# Nanobody substitutions at a helical site on a polysaccharide pyruvyl transferase

A tyrosine sits at the heart of this site, within a largely nonpolar helical patch bordered by charged side chains. It belongs to the target, a polysaccharide pyruvyl transferase family protein from Alteromonadaceae, and the binder is a nanobody (VHH). All structures here are computed, so every effect on binding is a prediction rather than a measurement.

Target sequence: MFYKWAEKQKYAKEKSLIFWWQSKKDPRPNIGDFVAYDLVNRIIAMKGKMITDKLSHDNKLVSVGSVLHFANTGDTIWGTGLNKKMDDKVNRFKQLDVRAVRGPLTREYLMNRGIDVPAVYGDPAILLPYFYPKSLMQKGEAREYIVINHMNDDMSHYEGHEDALVTPMQYPGSFIESIVNSKRVISSSLHGVIIAEAYGIPAVFLDSNSGESMFKYEDYYQGTGRKDIPKVSSVEEGLKIDIPRPPDFTPIARKLYQAFPFDLWGV

Starting nanobody: QLQLVESGGGLVQAGGSMRLSCAASGTLSIWSIGWHRQAPGKQRELVAKIMDGSTYYDDSVKGRFTISRDNTKNTVYLQMNSLKVEDTAVYYCAAVVMDDDIDYYWGQGTQVTVSS

Predicted structure:
């Protein structure tokens, strides 16, 4: 009882310093949102810091996810992107401390609002291989494919493929292990695509008509210097196409890591 | 500190083979190591790498080039078969290290010239 209560109090404090979205109905986090908390924690640990060592508690760090609409004036931005599904009026920030954004479409949006944004791009989830090395995962025969759903999907899209299904509602270790032990990823979740590509696994976007905007996929791909988005409308189609190999993300990962706001922790 | 020393370049006829070597020395832990090349008038491009036990090949060399690592000698090899004139370039050994930053360390480069 006491340890669970104390963990909840620590967790609440850390969330106020580091933003990440969490479902109120599912106790498991969405991987594409939880990585913001997990990755920042691992990065600052390289410098001997904890999230609570942050110098200012007035503004939060917003990093992974399509969660820009949760930013307040003065917040620090590192790698998040606009969720175009949301009405522009929900974006109440007047100025931001922007260090990097997911892609050039998010940069254009913010600059049209009078906010200075450096040309530093990338979803921070591309840094996961540096903190979750493939060599530390259990090796097995690679599965021919896995399918990663979106949390809002109509699951009928996946009939006949249930054995290949991997939920995005889980913690990084098991999610990454499923990806690195597969030959291809068919994903209606953006971070299913991003994380697979970060590990060099071919991945294709599955348009499941979930109501999610293509904007975030376009923004991600353009942030990596790519203009064409491989897209399929069914798992069966995803099994038949030649999926382009992801590019080498090392140059992008390097610029993104160098832009990490260590100064918020006095480093 | 990390030092990378390439060897094995030179002149070869089209259709021939060549093996490049890259000896790594120093105290830094290497995250990935591999080969980039730069043809005259072009930007440097990744050819092949070993990262975390997995190999990557550019599509232009896949099936013709093989990267391998000898951990006992801390040496990385690039076996280049079925060479084409367009493979002519300076080949650089490159290592990525993660310590305070994600940094590239580069060798001096070795010339590979494929004649028709």
């Amino acid at each position: 009882m006491f340890y669970k209560w104390a963990e909840k109090q620590k967790y609440a404090k850390e969330k106020s310093l580091i933003f990440w979205w969490q479902s109120k109905k599912d106790p498991r986090p969405n991987i594409g949102d939880f990585v913001a908390y997990d990755l920042v924690n691992r990065i600052i640990a390289m410098k001997g810091k904890m999230i609570t060592d942050k110098l200012s508690h007035d503004n939060k760090l917003v990093s992974v996810g399509s969660v820009l609409h949760f930013a307040n004036t003065g917040d620090t931005i590192w790698g998040t992107g606009l969720n175009k599904k949301m009405d522009d009026k929900v974006n109440r920030f007047k100025q931001l401390d922007v260090r990097a954004v997911r892609g050039p479409l998010t940069r254009e949006y913010l600059m049209n609002r009078g906010i200075d944004v450096p040309a530093v791009y990338g979803d921070p989830a591309i840094l996961l291989p540096y903190f979750y090395p493939k060599s530390l995962m259990q090796k097995g025969e690679a599965r021919e494919y896995i399918v990663i759903n979106h949390m809002n999907d109509d699951m009928s899209h996946y009939e006949g493929h249930e054995d290949a299904l991997v939920t995005p509602m889980q913690y990084p270790g098991s999610f990454i292990e499923s990806i690195v032990n597969s030959k291809r990823v068919i994903s209606s979740s953006l971070h299913g695509v991003i994380i697979a590509e970060a590990y060099g696994i071919p991945a294709v976007f599955l348009d499941s008509n979930s109501g999610e905007s293509m904007f975030k996929y376009e923004d991600y791909y353009q942030g990596t210097g790519r203009k064409d988005i491989p897209k399929v409308s069914s798992v069966e189609e995803g099994l038949k196409i030649d999926i382009p190999r992801p590019p080498d993300f090392t140059p992008i990962a390097r610029k993104l890591y160098q832009a990490f706001p260590f100064d918020l922790w006095g480093v | 500190q990390l030092q990378l020393v390439e060897s094995g370049g030179g002149l070869v006829q089209a259709g021939g083979s060549m093996r490049l070597s890259c000896a790594a020395s120093g105290t830094l832990s290497i995250w990935s190591i591999g080969w980039h090349r730069q043809a005259p008038g072009k930007q440097r491009e990744l050819v092949a790498k070993i990262m975390d036990g997995s190999t990557y090949y550019d599509d232009s060399v896949k099936g013709r080039f093989t990267i391998s690592r000898d951990n006992t000698k801390n040496t990385v090899y690039l076996q280049m078969n079925s060479l084409k004139v367009e493979d002519t370039a300076v080949y650089y050994c490159a290592a990525v290290v993660m310590d305070d930053d994600i940094d590239y360390y580069w060798g001096q480069g070795t010339q590979v010239t494929v004649s028709s």

Numbering is sequential along each chain and follows no antibody scheme. In the starting model the tyrosine, target Y130, meets binder W31 from CDR1 and M98 and I102 from CDR3. CDR2 reaches target K134, S135 and D248. Each design is made from, and compared with, the best design so far, initially the starting nanobody. Substituted residues always belong to the binder.

1. What does M98→L do in CDR3? Result: the design ranks worse and is set aside. M98 lies against target Y130, F131 and Y257, whereas the leucine design cannot be placed reliably on the target. In this sequence, flexible methionine may adapt to the three rings more easily than branched leucine.

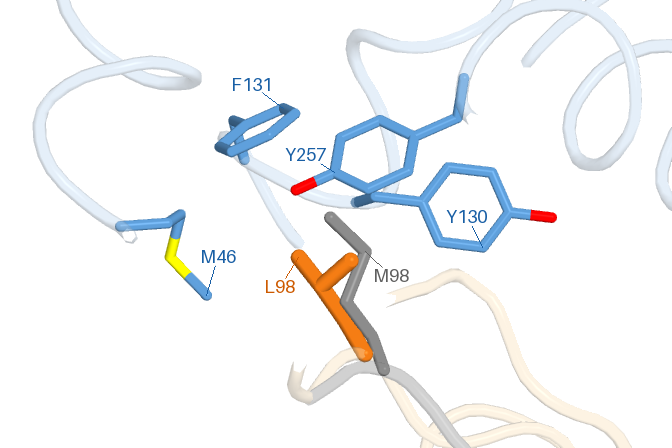
M98→L beside target M46, Y130, F131 and Y257, with the old side chain gray, the new one orange and target residues blue. Throughout, dashed lines are the polar contacts of just the one model drawn; a bond that most other predictions lack is treated as absent in the text.

2. How do V96→T, D99→L and Y104→M fare together in CDR3? Result: predicted affinity falls sharply, and none is kept. V96 and Y104 both rest on target T250, while D99 only grazes target M46. The new contacts are uncertain. Adding a hydroxyl at 96 or removing the ring at 104 could disturb the packing, but the three effects cannot be separated.

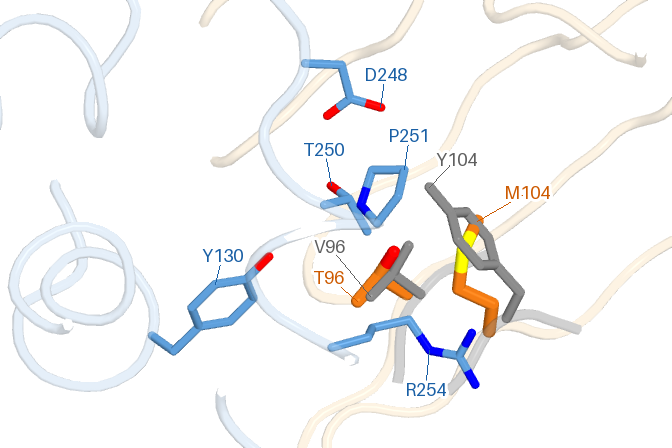
Y104→M and V96→T near target Y130, D248, T250, P251 and R254.

3. What follows from D100→N, D101→P and Y104→P in CDR3? Result: this is a poorer predicted binder, so the start stays. Originally D100 forms a salt bridge with target K47, D101 hydrogen-bonds to target Q258, and Y104 touches target T250. The variant has no dependable bound model. Asparagine removes a charge and two prolines restrict the backbone, and either kind of change might contribute.

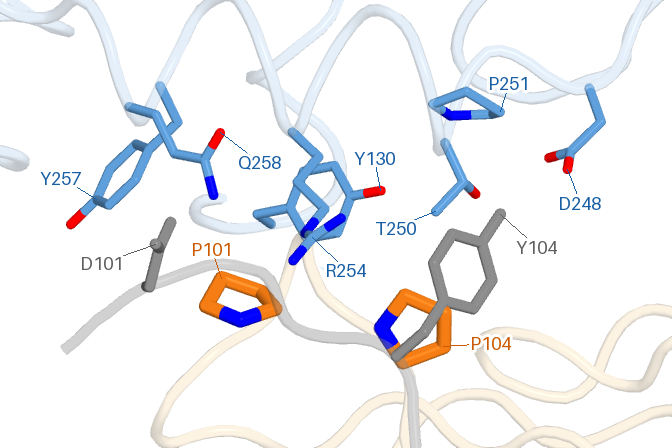
D101→P and Y104→P, laid onto the earlier pose, near target T250, R254, Y257 and Q258.

4. What if S54→A and Y57→F in CDR2 accompany D101→R in CDR3? Result: the design ranks lower and is dropped. S54 hydrogen-bonds to target K134 and D101 to target Q258, while Y57 has no lasting partner. Alanine lacks serine's hydroxyl, and arginine brings positive charge near target R254. Both are plausible costs, though the variant's placement is too uncertain to confirm them.

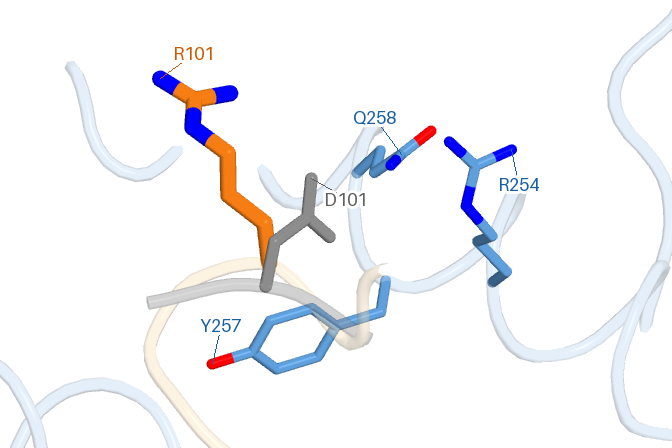
D101→R beside target R254, Y257 and Q258.

5. How does CDR3 respond to D103→W? Result: the substitution is predicted to be strongly deleterious and is not kept. In the starting design, D103 makes a salt bridge with target R254. Tryptophan replaces that small acid with a large neutral ring system, and no clear binding arrangement emerges. Lost charge, added bulk or both may be responsible.

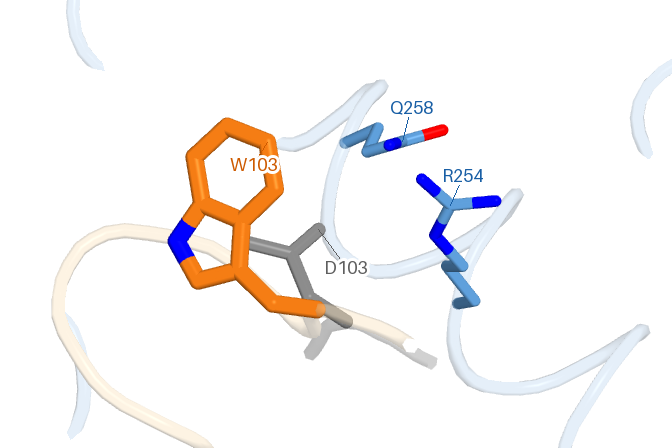
D103→W beside target R254 and Q258.

6. What does W31→F do in CDR1? Result: predicted affinity rises greatly, making this the best design so far. Tryptophan contacts target P129, Y130 and P133, and phenylalanine keeps the first two. Binder D52 also loses its hydrogen bond to the backbone of target S135. These losses do not explain the gain, although the smaller ring may sit more comfortably against the proline and tyrosine. F31 is carried forward.

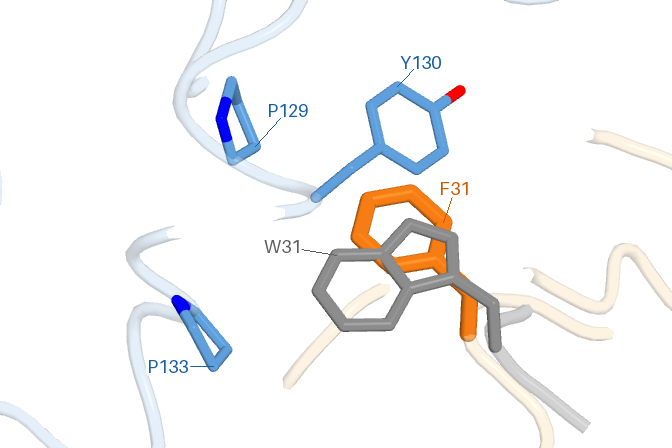
W31→F beside target P129, Y130 and P133.

7. What does F31→D do at the same position? Result: the design ranks far worse, and F31 stays. Phenylalanine covers the rings of target P129 and Y130, while the aspartate design has no trustworthy placement. A carboxylate would probably have to shed water here without gaining a charged partner.

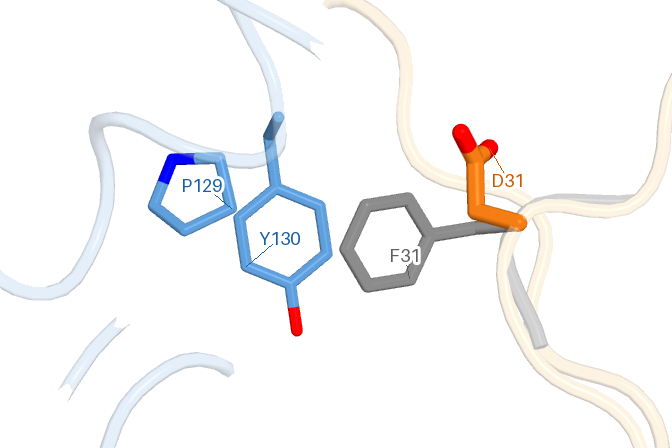
F31→D, laid onto the earlier pose, beside target P129 and Y130.

8. How does I102→V fare in CDR3? Result: it gives a much poorer predicted binder and is discarded. In the best design so far, I102 nestles among target Y130, A253, R254 and Y257, and its backbone hydrogen-bonds to R254. Valine's contacts cannot be assigned. It shares isoleucine's branching but has one carbon fewer, so it may leave this space underfilled.

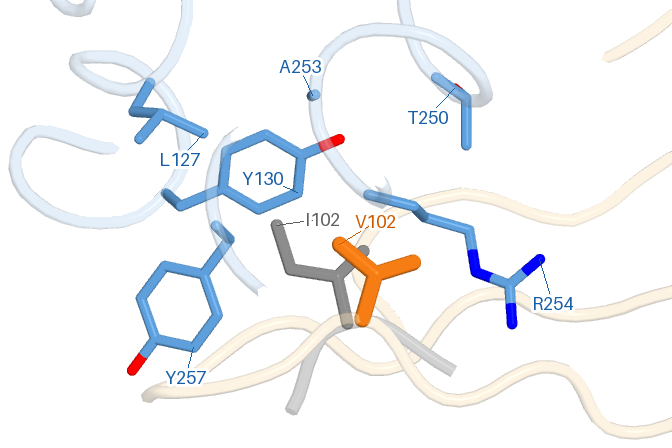
I102→V, laid onto the earlier pose, among target L127, Y130, A253, R254 and Y257.

9. What is the effect of Y56→H in CDR2? Result: it is predicted to be roughly neutral, and Y56 is retained. Tyrosine only brushes target P246, whereas histidine lies against neighboring P247. Either flat ring seems acceptable beside this proline-rich target loop, and the new contact brings no evident advantage.

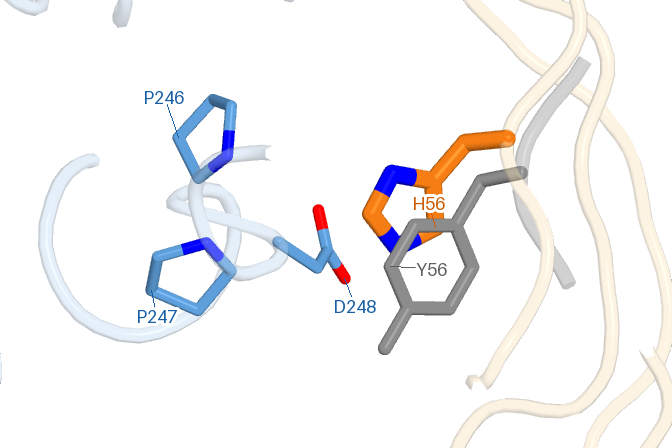
Y56→H beside target P246, P247 and D248.

10. What happens with I102→G in CDR3? Result: predicted affinity falls steeply, so I102 remains. Glycine removes the side chain that lies among target Y130, A253, R254 and Y257, and the modelled complex becomes unreliable. Although glycine could still make a backbone hydrogen bond, it probably leaves a gap and loosens the loop.

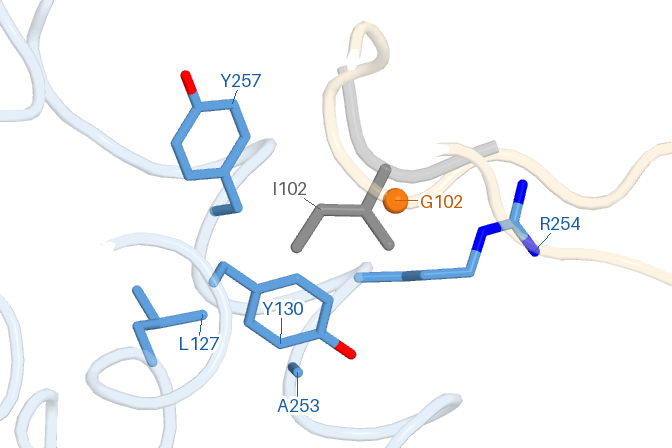
I102→G, laid onto the earlier pose, among target L127, Y130, A253, R254 and Y257.

11. How do M98→L, I102→L and Y104→E combine in CDR3? Result: the design ranks far lower and is set aside. M98 and I102 share target Y130 and Y257, and in the best design so far Y104 leans on target T250 and R254. Glutamate might in principle pair with that arginine, but no credible arrangement shows it. With three packing residues changed at once, none can be singled out.

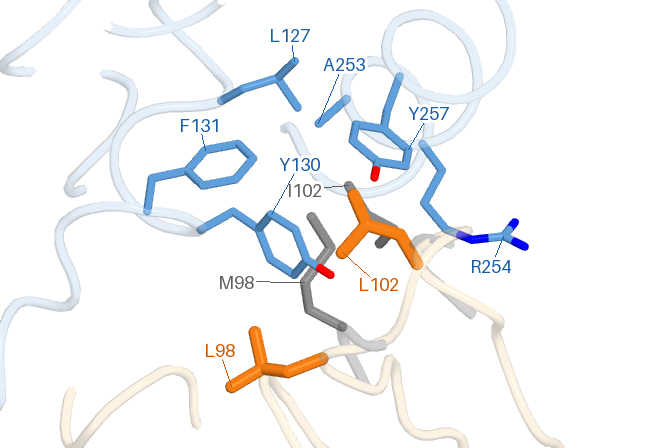
I102→L and M98→L near target Y130, F131, A253, R254 and Y257.

12. What if F31→V in CDR1 joins I102→W and D103→Q in CDR3? Result: the set is predicted to be strongly deleterious and is dropped. F31 and I102 both contact target Y130, while D103 has only a marginal contact with target R254 in the F31 design. The new interface is unresolved. Valine may cover too little and tryptophan may need too much room, but neither is tested alone.

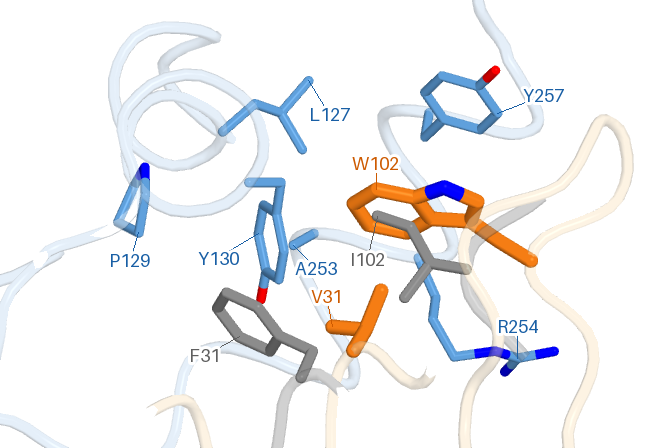
I102→W and F31→V near target P129, Y130, A253, R254 and Y257.

13. What comes of F31→L in CDR1 with D99→A and I102→F in CDR3? Result: the design ranks worse and is not kept. L31 holds on to target Y130 but loses P129. A99 skims target M46 as aspartate does, and F102 preserves isoleucine's partners and backbone hydrogen bond. Elsewhere, binder M51 meets target Y130, binder D52 regains its bond to the target S135 backbone, and binder V96 leaves target T250. Binder D101 now bonds to target Q258 through its backbone. A ring can thus be accommodated at 102, but the accompanying shifts leave the cause of the decline open.

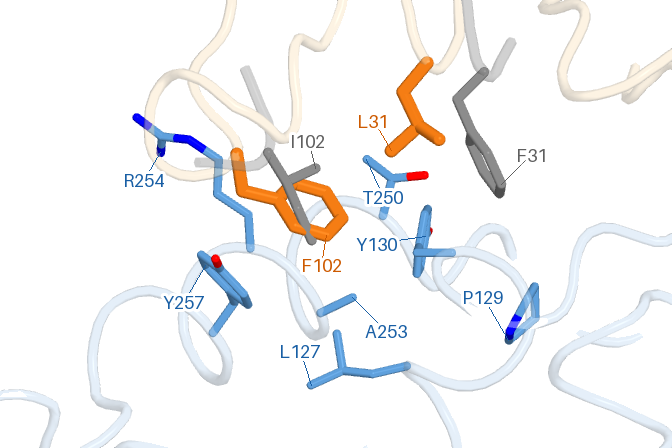
I102→F and F31→L near target P129, Y130, T250, A253, R254 and Y257.

14. How does Y56→V fare in CDR2? Result: predicted affinity falls sharply, and Y56 stays. Tyrosine's light touch on target P246 disappears, and valine finds no consistent partner, although binder D52 recovers its bond to the target S135 backbone. Such small contact changes do not explain so large a drop. Since histidine is tolerated, a flat ring may help shape CDR2.

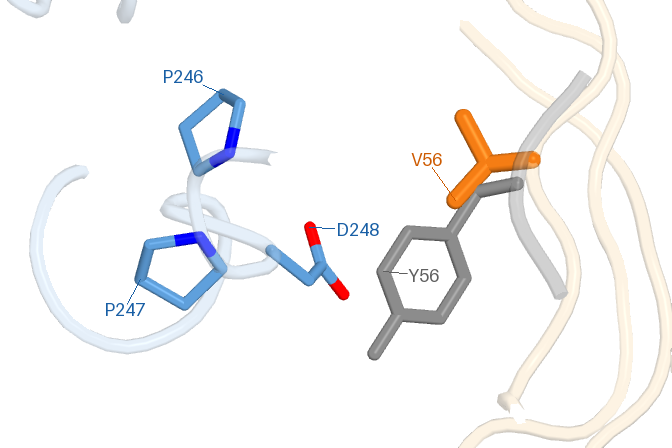
Y56→V beside target P246, P247 and D248.

15. What does I102→L do alone in CDR3? Result: the design ranks far worse, leaving I102 in place. Isoleucine's contacts with target Y130, A253, R254 and Y257 give way to an ill-defined complex. Leucine has the same size but branches farther from the backbone, which suggests that shape matters as well as hydrophobicity. This substitution could suffice to explain design 11.

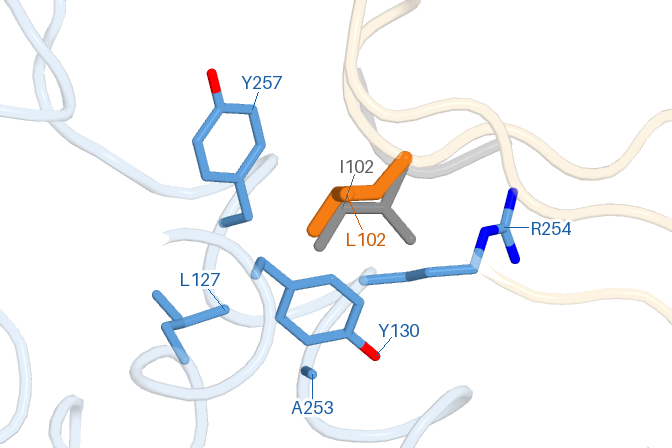
I102→L among target L127, Y130, A253, R254 and Y257.

16. What happens when M51→Q in CDR2 accompanies M98→L and D103→E in CDR3? Result: this is a better predicted binder, and all three are kept. Q51 grazes target P129 as well as methionine's faint partner, target A198. E103, like aspartate, only just reaches target R254. L98 keeps target Y130, F131 and Y257 and adds M46. Binder D52 regains its bond to the target S135 backbone, and the backbone of binder D100 hydrogen-bonds to target K47. Wider packing and these bonds may help, but no substitution earns the credit alone. M98→L ranks worse in design 1, so its effect may depend on the surrounding sequence or be outweighed here.

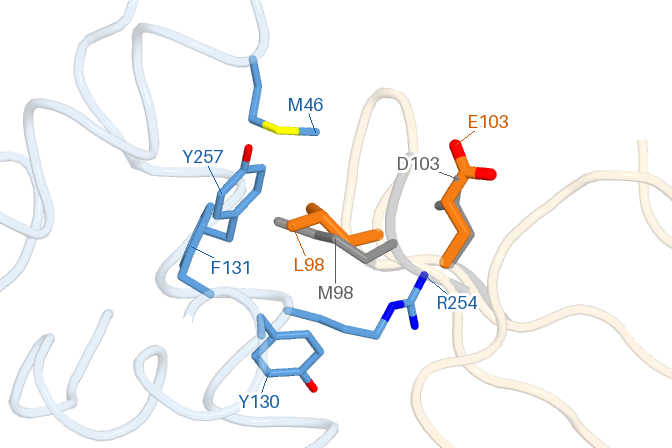
M98→L and D103→E near target M46, Y130, F131, R254 and Y257.

Design 16 is the best overall. It carries W31→F, M51→Q, M98→L and D103→E, ranks far better than the start, and has a confidently modelled interface.

Final nanobody: QLQLVESGGGLVQAGGSMRLSCAASGTLSIFSIGWHRQAPGKQRELVAKIQDGSTYYDDSVKGRFTISRDNTKNTVYLQMNSLKVEDTAVYYCAAVVLDDDIEYYWGQGTQVTVSS

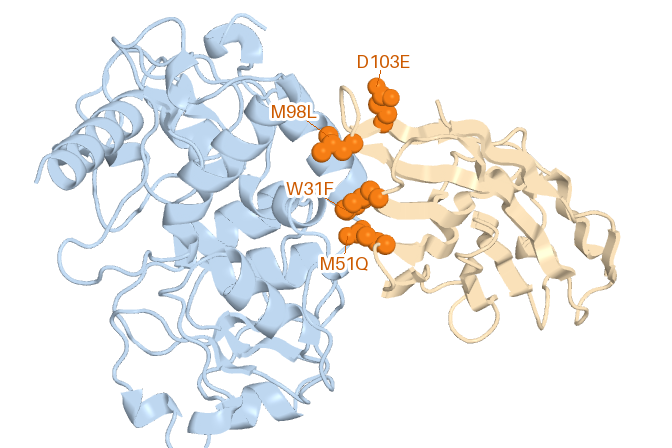
The whole final complex, with the target pale blue, the binder pale orange and side chains that differ from the start as orange spheres.

Against this target, the predictions favor closely fitted nonpolar side chains around target Y130. Binder position 31 does much better with phenylalanine than with tryptophan or aspartate. Position 102 favors isoleucine, lodged among target Y130, A253, R254 and Y257. Position 98 covers the target's aromatic rings with methionine or, in the final combination, leucine, while binder V96 and Y104 extend the packing to target T250.

Polar contacts surround this core in the final model. Binder K49 pairs with target D248, and binder D52 and S54 hydrogen-bond to the target's K134–S135 segment. Binder D100 and D101 bond to target K47 and Q258, respectively. None of these binder residues is tested singly, so their individual worth is uncertain.

The predictions also favor a ring at binder position 56 and an acid at 103, despite their faint contacts. They argue against aspartate at 31, valine at 56, tryptophan at 103, and shrinking or reshaping I102, even to a close relative such as valine or leucine.